The target is an Xcc1710-like domain-containing protein from Pseudomonadota. The site considered here combines a helical face with neighbouring strands and loops, and mixes hydrophobic and charged side chains.

Target sequence: MKLTLETSAANLISAWEPDAIRVGKNWLRGHLILSSQHIIRDWAVTAPEALQAHDLKPAIDLGPKIILLGTGNRMVLPDINLMTELASQGIGLEIMDTPAACRTYNVLIHEYRDVVAALFIG

The binder is a nanobody, numbered sequentially along its chain rather than by an antibody convention.

Starting sequence: QVQLVESGGGLVQAEGSLRLSCLVSGDTSGIIIYGWYRQAPGKQREFVARIILRFSIEYADSVRGRFTISKDNSKKTLYLQMGSLQPEDTAVYYCRLRLFSDYWGQGTQVTVSS

Predicted starting complex, target first:
């Protein structure tokens, strides 16, 4: 996984397509984790249905109160135990398709920086 | 369009309680933030409490422990239960919904006498 730190401006998603998102000037492909200050590339997951809590550890380690899970171009529900496990750590897991996650992330990051997006892309 | 109507404000003595209501009408799909803000005379509007998506609730430090935000989805109503009210809580209280646009109510006056 590749980590990028930005210290002066929040990472914003300026555009999205079925197989990519644009953060700042850069088009990014592959599943990724995004916060106001960090981009974690090459998130090694395969399908949202199979997601386990350990797969979200890179997102959890960024210290969010909310994780937005973008499940790709269709909304998919992961295992119910995942939501319960994150809730026990004080983290709200919010599940939606990736385009909705991108829009929701941008709204929240303008006012609230304790959000992390974990995105299935492509 | 979304429309918001606050109610429940009024005059109350210090240490008293009020419950504010915000009735929501229109298309409510996609609401990201449900919030209460207040503005005292001569001051900027300030954050009071919010619900973010389904699970996250936040309070301003000045009201934590005294105020409770909640919502009733079946009634399309956002609430602010205010307890242990003090004169410095005197303000016009506004409800806010954030979708991809902001929607604000007209406000309801809360006056706390000493």
């Amino acid at each position: 996984m590749k980590l990028t730190l930005e210290t002066s401006a929040a990472n914003l998603i300026s555009a999205w397509e079925p197989d990519a998102i644009r953060v700042g000037k850069n088009w990014l492909r592959g599943h990724l984790i995004l916060s106001s200050q960090h981009i974690i590339r090459d998130w090694a997951v395969t399908a949202p249905e199979a997601l386990q809590a350990h797969d979200l550890k890179p997102a959890i380690d960024l210290g969010p109160k909310i994780i937005l899970l973008g499940t790709g171009n269709r909304m998919v529900l992961p295992d119910i135990n995942l939501m319960t496990e994150l809730a026990s750590q004080g983290i709200g897991l919010e599940i939606m398709d990736t385009p909705a996650a991108c829009r929701t992330y941008n709204v929240l990051i303008h006012e609230y920086r304790d959000v992390v997006a974990a995105l299935f892309i492509g | 369009q979304v429309q918001l109507v606050e109610s429940g404000g009024g005059l109350v003595q210090a240490e008293g309680s009020l419950r504010l209501s915000c009735l929501v009408s229109g298309d409510t799909s996609g609401i990201i933030i449900y919030g209460w803000y207040r503005q005292a005379p001569g001051k900027q509007r300030e954050f009071v409490a919010r619900i973010i998506l389904r699970f996250s609730i936040e309070y301003a430090d000045s009201v934590r422990g005294r105020f409770t935000i909640s919502k009733d989805n079946s009634k399309k109503t956002l609430y602010l239960q205010m307890g242990s009210l003090q004169p410095e809580d005197t303000a016009v209280y506004y409800c806010r919904l954030r979708l991809f646009s902001d929607y604000w109510g007209q406000g309801t006056q809360v006056t706390v006498s000493s």

Initially, CDR1 and CDR2 cover a hydrophobic patch formed by the target's Ile66, Val107, Leu108 and Tyr112, while arginines in CDR2 and CDR3 pair with its Glu94 and Glu111. Every structure and outcome below is computed, and none is measured in a laboratory. Each mutant derives from, and is compared with, the current lead, which at first is the starting design.

## Position 99

With L99S in CDR3, predicted binding goes up, and this mutant becomes the current lead. Leucine and serine both only graze the target's Val107, and the binder's Glu58 loses a hydrogen bond to target Tyr112, so the contacts do not explain the gain.

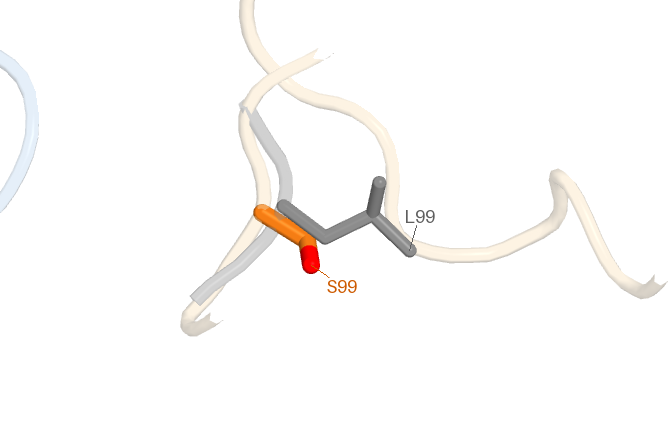
L99S is shown with no target residue near enough to draw; close-ups colour the old side chain gray, the new one orange and target residues blue. Dashes in these pictures mark polar contacts in a single prediction; the text counts only contacts that most of the models share.

## Positions 50, 53, 54 and 56

Under R50E, L53S, R54Y and S56G, all in CDR2, modelled binding is far worse, and no reliable complex emerges. In the current lead, Leu53 rests against the target's Glu94 and Thr104, Arg54 makes a backbone hydrogen bond to Glu94, and Ser56 touches target Ile66. Arg50 lies near the like-charged target Arg113, but any relief from reversing its charge is not apparent in this combination.

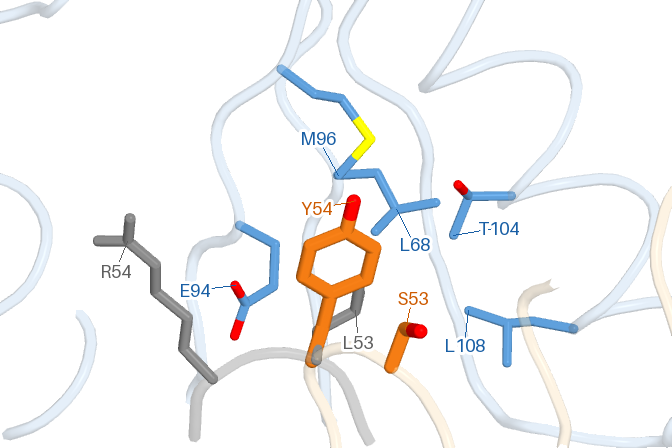
R54Y and L53S are shown with target Leu68, Glu94, Met96, Thr104 and Leu108.

## Positions 53 and 58

After L53I and E58Q, predicted binding is worse than that of the current lead. Ile53 keeps leucine's contacts and adds target Met96. Gln58 exchanges a salt bridge with target Arg113 for packing and a hydrogen bond with Tyr112, while the backbone bond to target Glu94 passes from the binder's Arg54 to Ser56. Either the altered branching or the lost charge could be responsible.

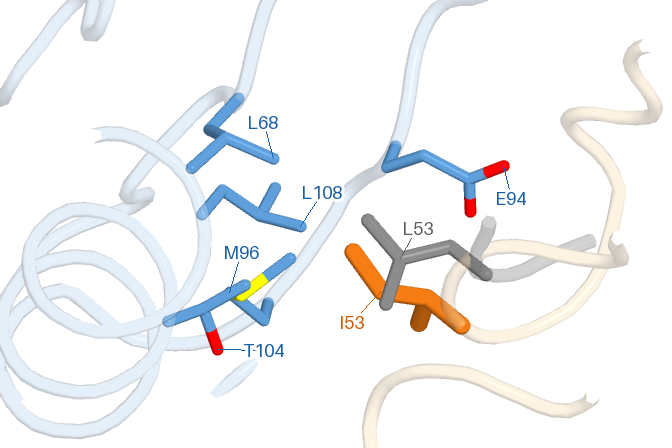
L53I is shown with target Leu68, Glu94, Met96, Thr104 and Leu108.

## Position 53

L53S alone likely disfavors complex formation strongly, leaving no dependable binding geometry. A small, polar serine presumably cannot fill the space that leucine occupies against the target's Glu94 and Thr104. This substitution could by itself account for the large decline of the earlier mutant containing it.

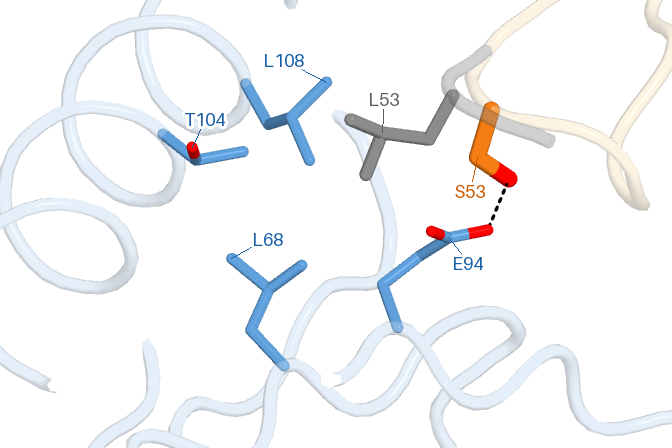
L53S is shown with target Leu68, Glu94, Thr104 and Leu108.

## Positions 34, 56, 58 and 100

The combination of Y34L, S56V, E58D and F100Y is a predicted improvement, and all four substitutions enter the current lead. Position 34 in CDR1 has no persistent target contact before or after. Val56 offers the target's Ile66 a more hydrophobic partner than serine, and Tyr100 lies against target Arg103 as phenylalanine did. The shorter Asp58 gives up the salt bridge to target Arg113 and merely brushes Tyr112.

Elsewhere, the binder's Arg54 gains packing against target Glu94 and a hydrogen bond to the Leu93 backbone, while its Arg98 loses a salt bridge to target Glu111. No single substitution can be credited.

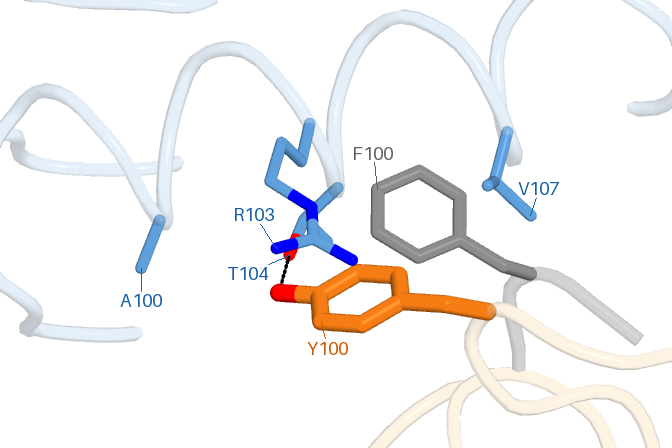
F100Y is shown with target Ala100, Arg103, Thr104 and Val107.

## Positions 52, 53, 54 and 98

After I52D, L53Y, R54S and R98S, predicted binding moves sharply downward, with no trustworthy placement of the binder. Ile52 had nestled among the target's Ile66, Leu108 and Tyr112, where a carboxylate would probably be costly to bury. The residues that met target Glu94, Thr104 and Val107 change too, so the cause is not isolated.

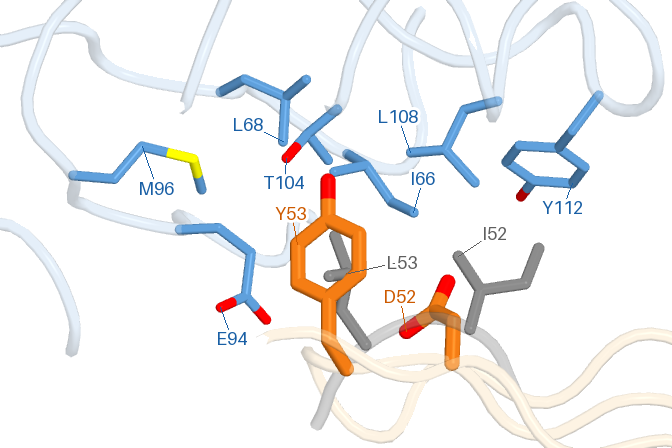
L53Y and I52D, overlaid on the earlier design's pose, are shown with target Ile66, Glu94, Thr104, Leu108 and Tyr112.

## Positions 50, 53, 55 and 96

With R50N, L53K, F55N and R96T, predicted binding drops steeply, and the model settles on no convincing complex. In the current lead, Arg50 and Arg96 both form salt bridges to the target's Glu111, and neither replacement can supply that charge. Lysine also brings a charge into Leu53's packing site, whereas Phe55 had only skimmed target Glu94. Several losses may compound here.

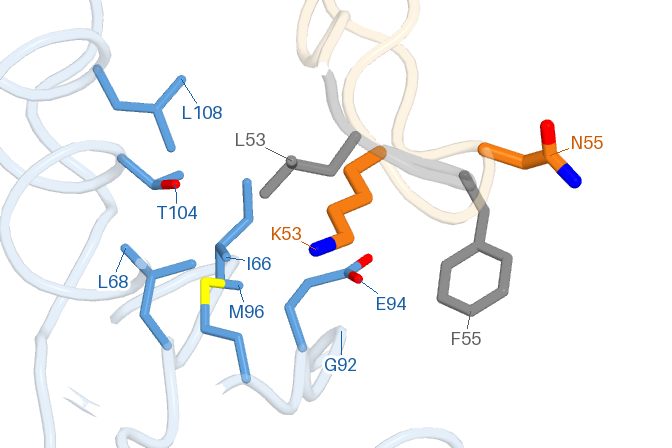
L53K and F55N, overlaid on the earlier design's pose, are shown with target Ile66, Leu68, Glu94, Thr104 and Leu108.

## Position 98

Under R98I in CDR3, binding is expected to be worse. Isoleucine packs against the target's Val107 as arginine did, and the binder's Ile33 gains a contact with target Glu111, so the contacts offer no clear explanation. Arginine's positive charge may still be useful near Glu111 without a direct salt bridge.

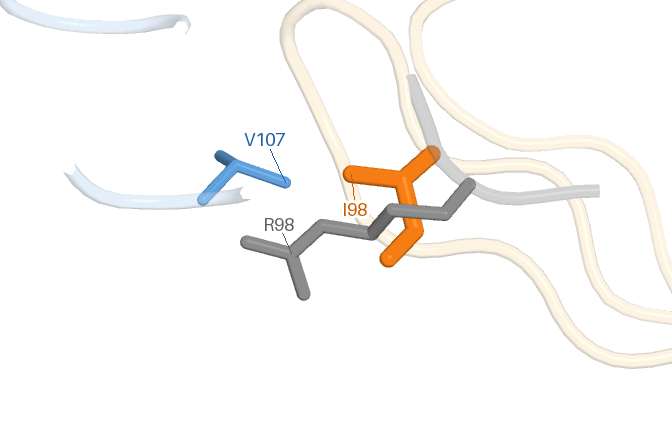
R98I is shown with target Val107.

## Positions 33, 52, 99 and 100

After I33M, I52R, S99E and Y100W, modelled binding is far weaker than that of the current lead, and the binder's position becomes uncertain. Ile33 had contacted the target's Leu108, Tyr100 its Arg103 and Ser99, marginally, its Val107. Arginine at 52 seems, like aspartate, ill suited to the hydrophobic patch, although neither is tested alone.

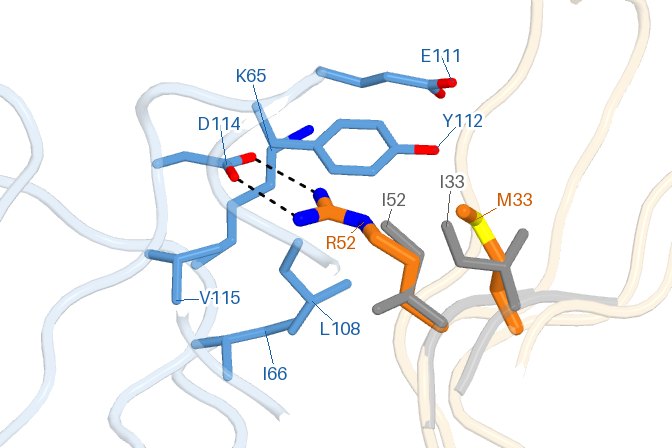
I52R and I33M are shown with target Lys65, Ile66, Leu108, Glu111 and Tyr112.

## Position 50

R50N alone likely disfavors complex formation. Arginine engages the target's Glu111 through both a salt bridge and a hydrogen bond to its backbone, whereas the shorter, neutral asparagine makes no lasting contact. The binder's Arg54 also loses its bond to target Leu93. Reach and charge both appear useful at position 50.

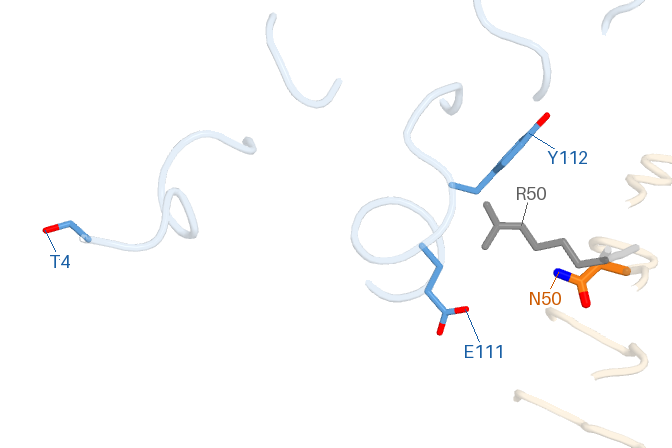
R50N is shown with target Thr4, Glu111 and Tyr112.

## Positions 32, 50, 54 and 100

Together, I32Q, R50K, R54K and Y100Q are a large predicted setback. Ile32 in CDR1 spanned the target's Thr104, Val107 and Leu108, but glutamine touches only Val107. Lys50 retains the bond to the target's Glu111 backbone without the salt bridge, Lys54 keeps only the salt bridge to its Glu94, and Gln100 still meets its Arg103. The interface thins in several places, and no one loss can be singled out.

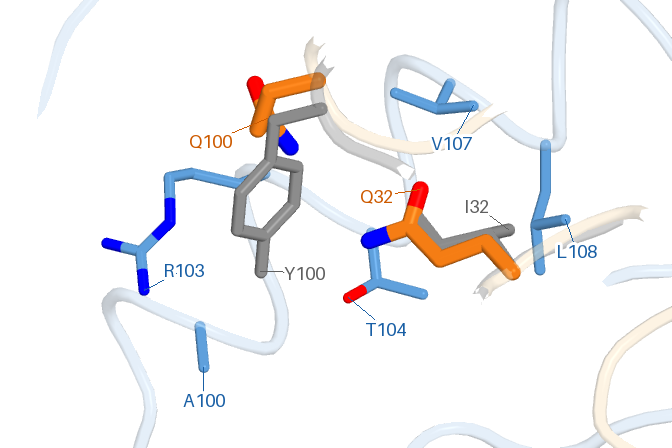
I32Q and Y100Q are shown with target Ala100, Arg103, Thr104, Val107 and Leu108.

## Position 53 again

After L53Y alone, predicted binding moves downward. Tyrosine still contacts the target's Glu94 and Thr104, but the neighbouring Arg54 loses its packing and backbone bond with Glu94. New contacts from the binder's Ile33 and Tyr37 to target Glu111 do not compensate. The ring may be too bulky to let the loop sit as it does with leucine.

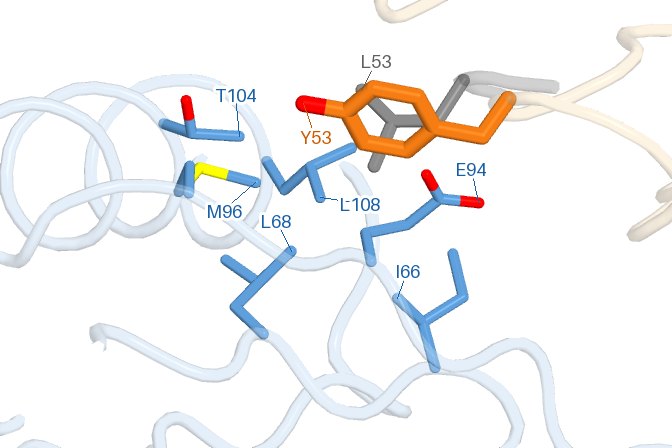
L53Y is shown with target Ile66, Leu68, Glu94, Thr104 and Leu108.

## Positions 55 and 56

With F55Y and V56I, computed binding goes down. Tyr55 loses phenylalanine's light touch on the target's Glu94, Ile56 contacts target Ile66 as valine did, and the binder's Arg54 loses its backbone bond to Glu94. Both replacements are slightly larger and may displace the loop, but their effects cannot be separated.

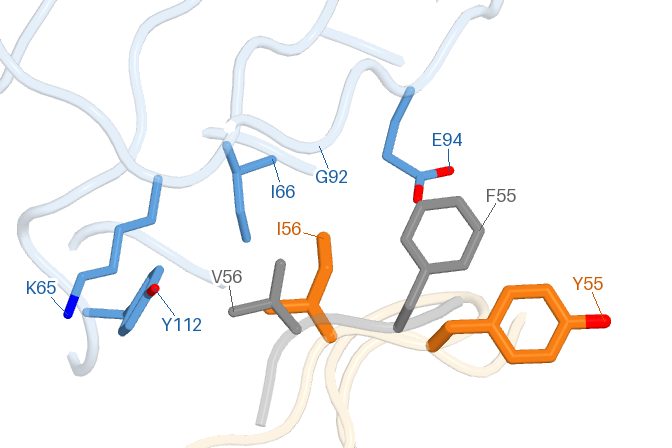
V56I and F55Y are shown with target Lys65, Ile66, Gly92, Glu94 and Tyr112.

## Position 32

Under I32L, predicted binding is worse. Leucine keeps the target's Thr104 and Val107 but misses Leu108, which the binder's Leu53 now touches, while its Tyr100 gains target Val107. Because the two isomers are similarly hydrophobic, isoleucine's branching probably fits this helical surface better.

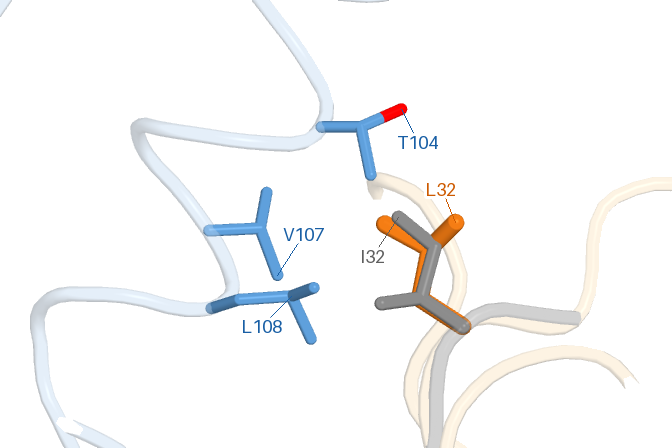
I32L is shown with target Thr104, Val107 and Leu108.

## Position 54

After R54Q, modelled binding is on par with that of the current lead, which is retained. Glutamine keeps none of arginine's contacts with the target's Leu93 and Glu94. The binder's Leu53, however, trades target Thr104 for Ile66 and Leu108, and its Phe55 also reaches Ile66. This hydrophobic packing may offset the lost polar contacts, which cautions against blaming earlier declines on Arg54's lost bonds alone.

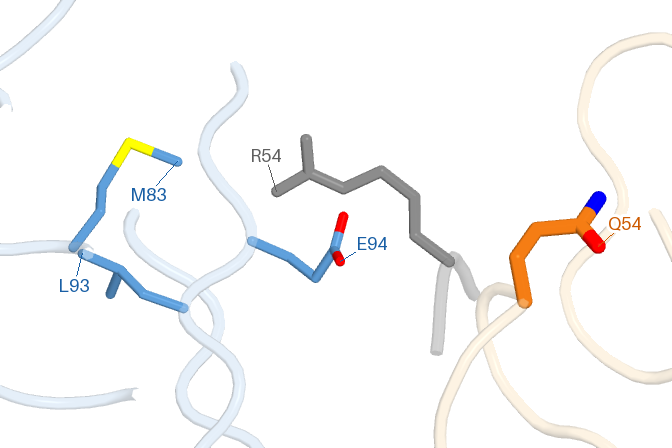
R54Q is shown with target Met83, Leu93 and Glu94.

## Positions 30 and 52

G30N and I52L together likely favor complex formation, and both are carried forward. Position 30 in CDR1 makes no sustained target contact in either form. Leu52 keeps the target's Ile66 and Tyr112 but releases Leu108, while the binder's Leu53 adds both Ile66 and Leu108. Its framework Tyr37 gains a hydrogen bond to target Glu111. Repacking of the adjacent leucines is a plausible cause, though an indirect effect of Asn30 is not excluded.

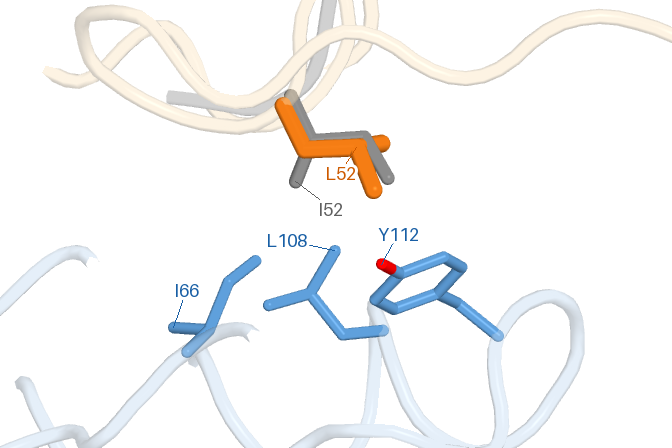
I52L is shown with target Ile66, Leu108 and Tyr112.

## The resulting interface

The best design overall carries G30N, Y34L, I52L, S56V, E58D, L99S and F100Y. Its interface is confidently modelled, and its predicted binding is far better than that of the starting design.

Final sequence: QVQLVESGGGLVQAEGSLRLSCLVSGDTSNIIILGWYRQAPGKQREFVARILLRFVIDYADSVRGRFTISKDNSKKTLYLQMGSLQPEDTAVYYCRLRSYSDYWGQGTQVTVSS

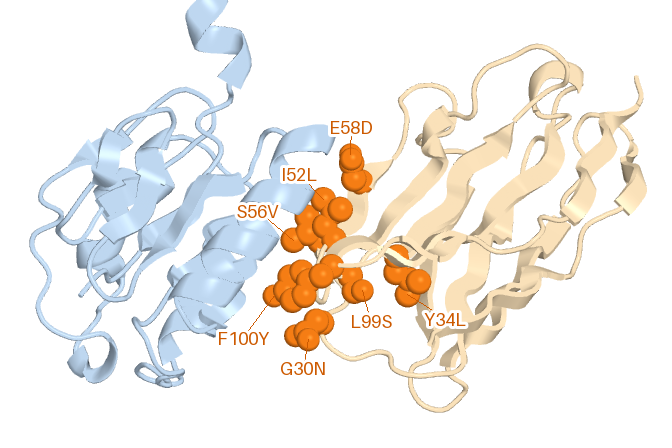
The whole final complex is shown with the target in pale blue, the binder in pale orange and side chains that differ from the start as orange spheres.

The predictions favor closely fitting aliphatic side chains over the target's Ile66, Thr104, Val107, Leu108 and Tyr112. The clearest preferences are isoleucine at binder position 32 and leucine at 53, supported by Ile33, Leu52 and Val56. Beside this patch, the target's Glu111 appears to want long, positive partners, supplied by Arg50 and Arg96, with a hydrogen bond from Tyr37. Arginine is also preferred over isoleucine at 98, against target Val107. Tyr100 covers target Arg103 but is never varied alone, and the pairing of Arg54 with target Glu94 seems replaceable.

The predictions argue against a small polar or bulky aromatic residue at 53, a short neutral one at 50, and even the isomeric exchange at 32. Less certainly, because the evidence comes from combined substitutions, they also disfavor charged side chains at 52 and 53.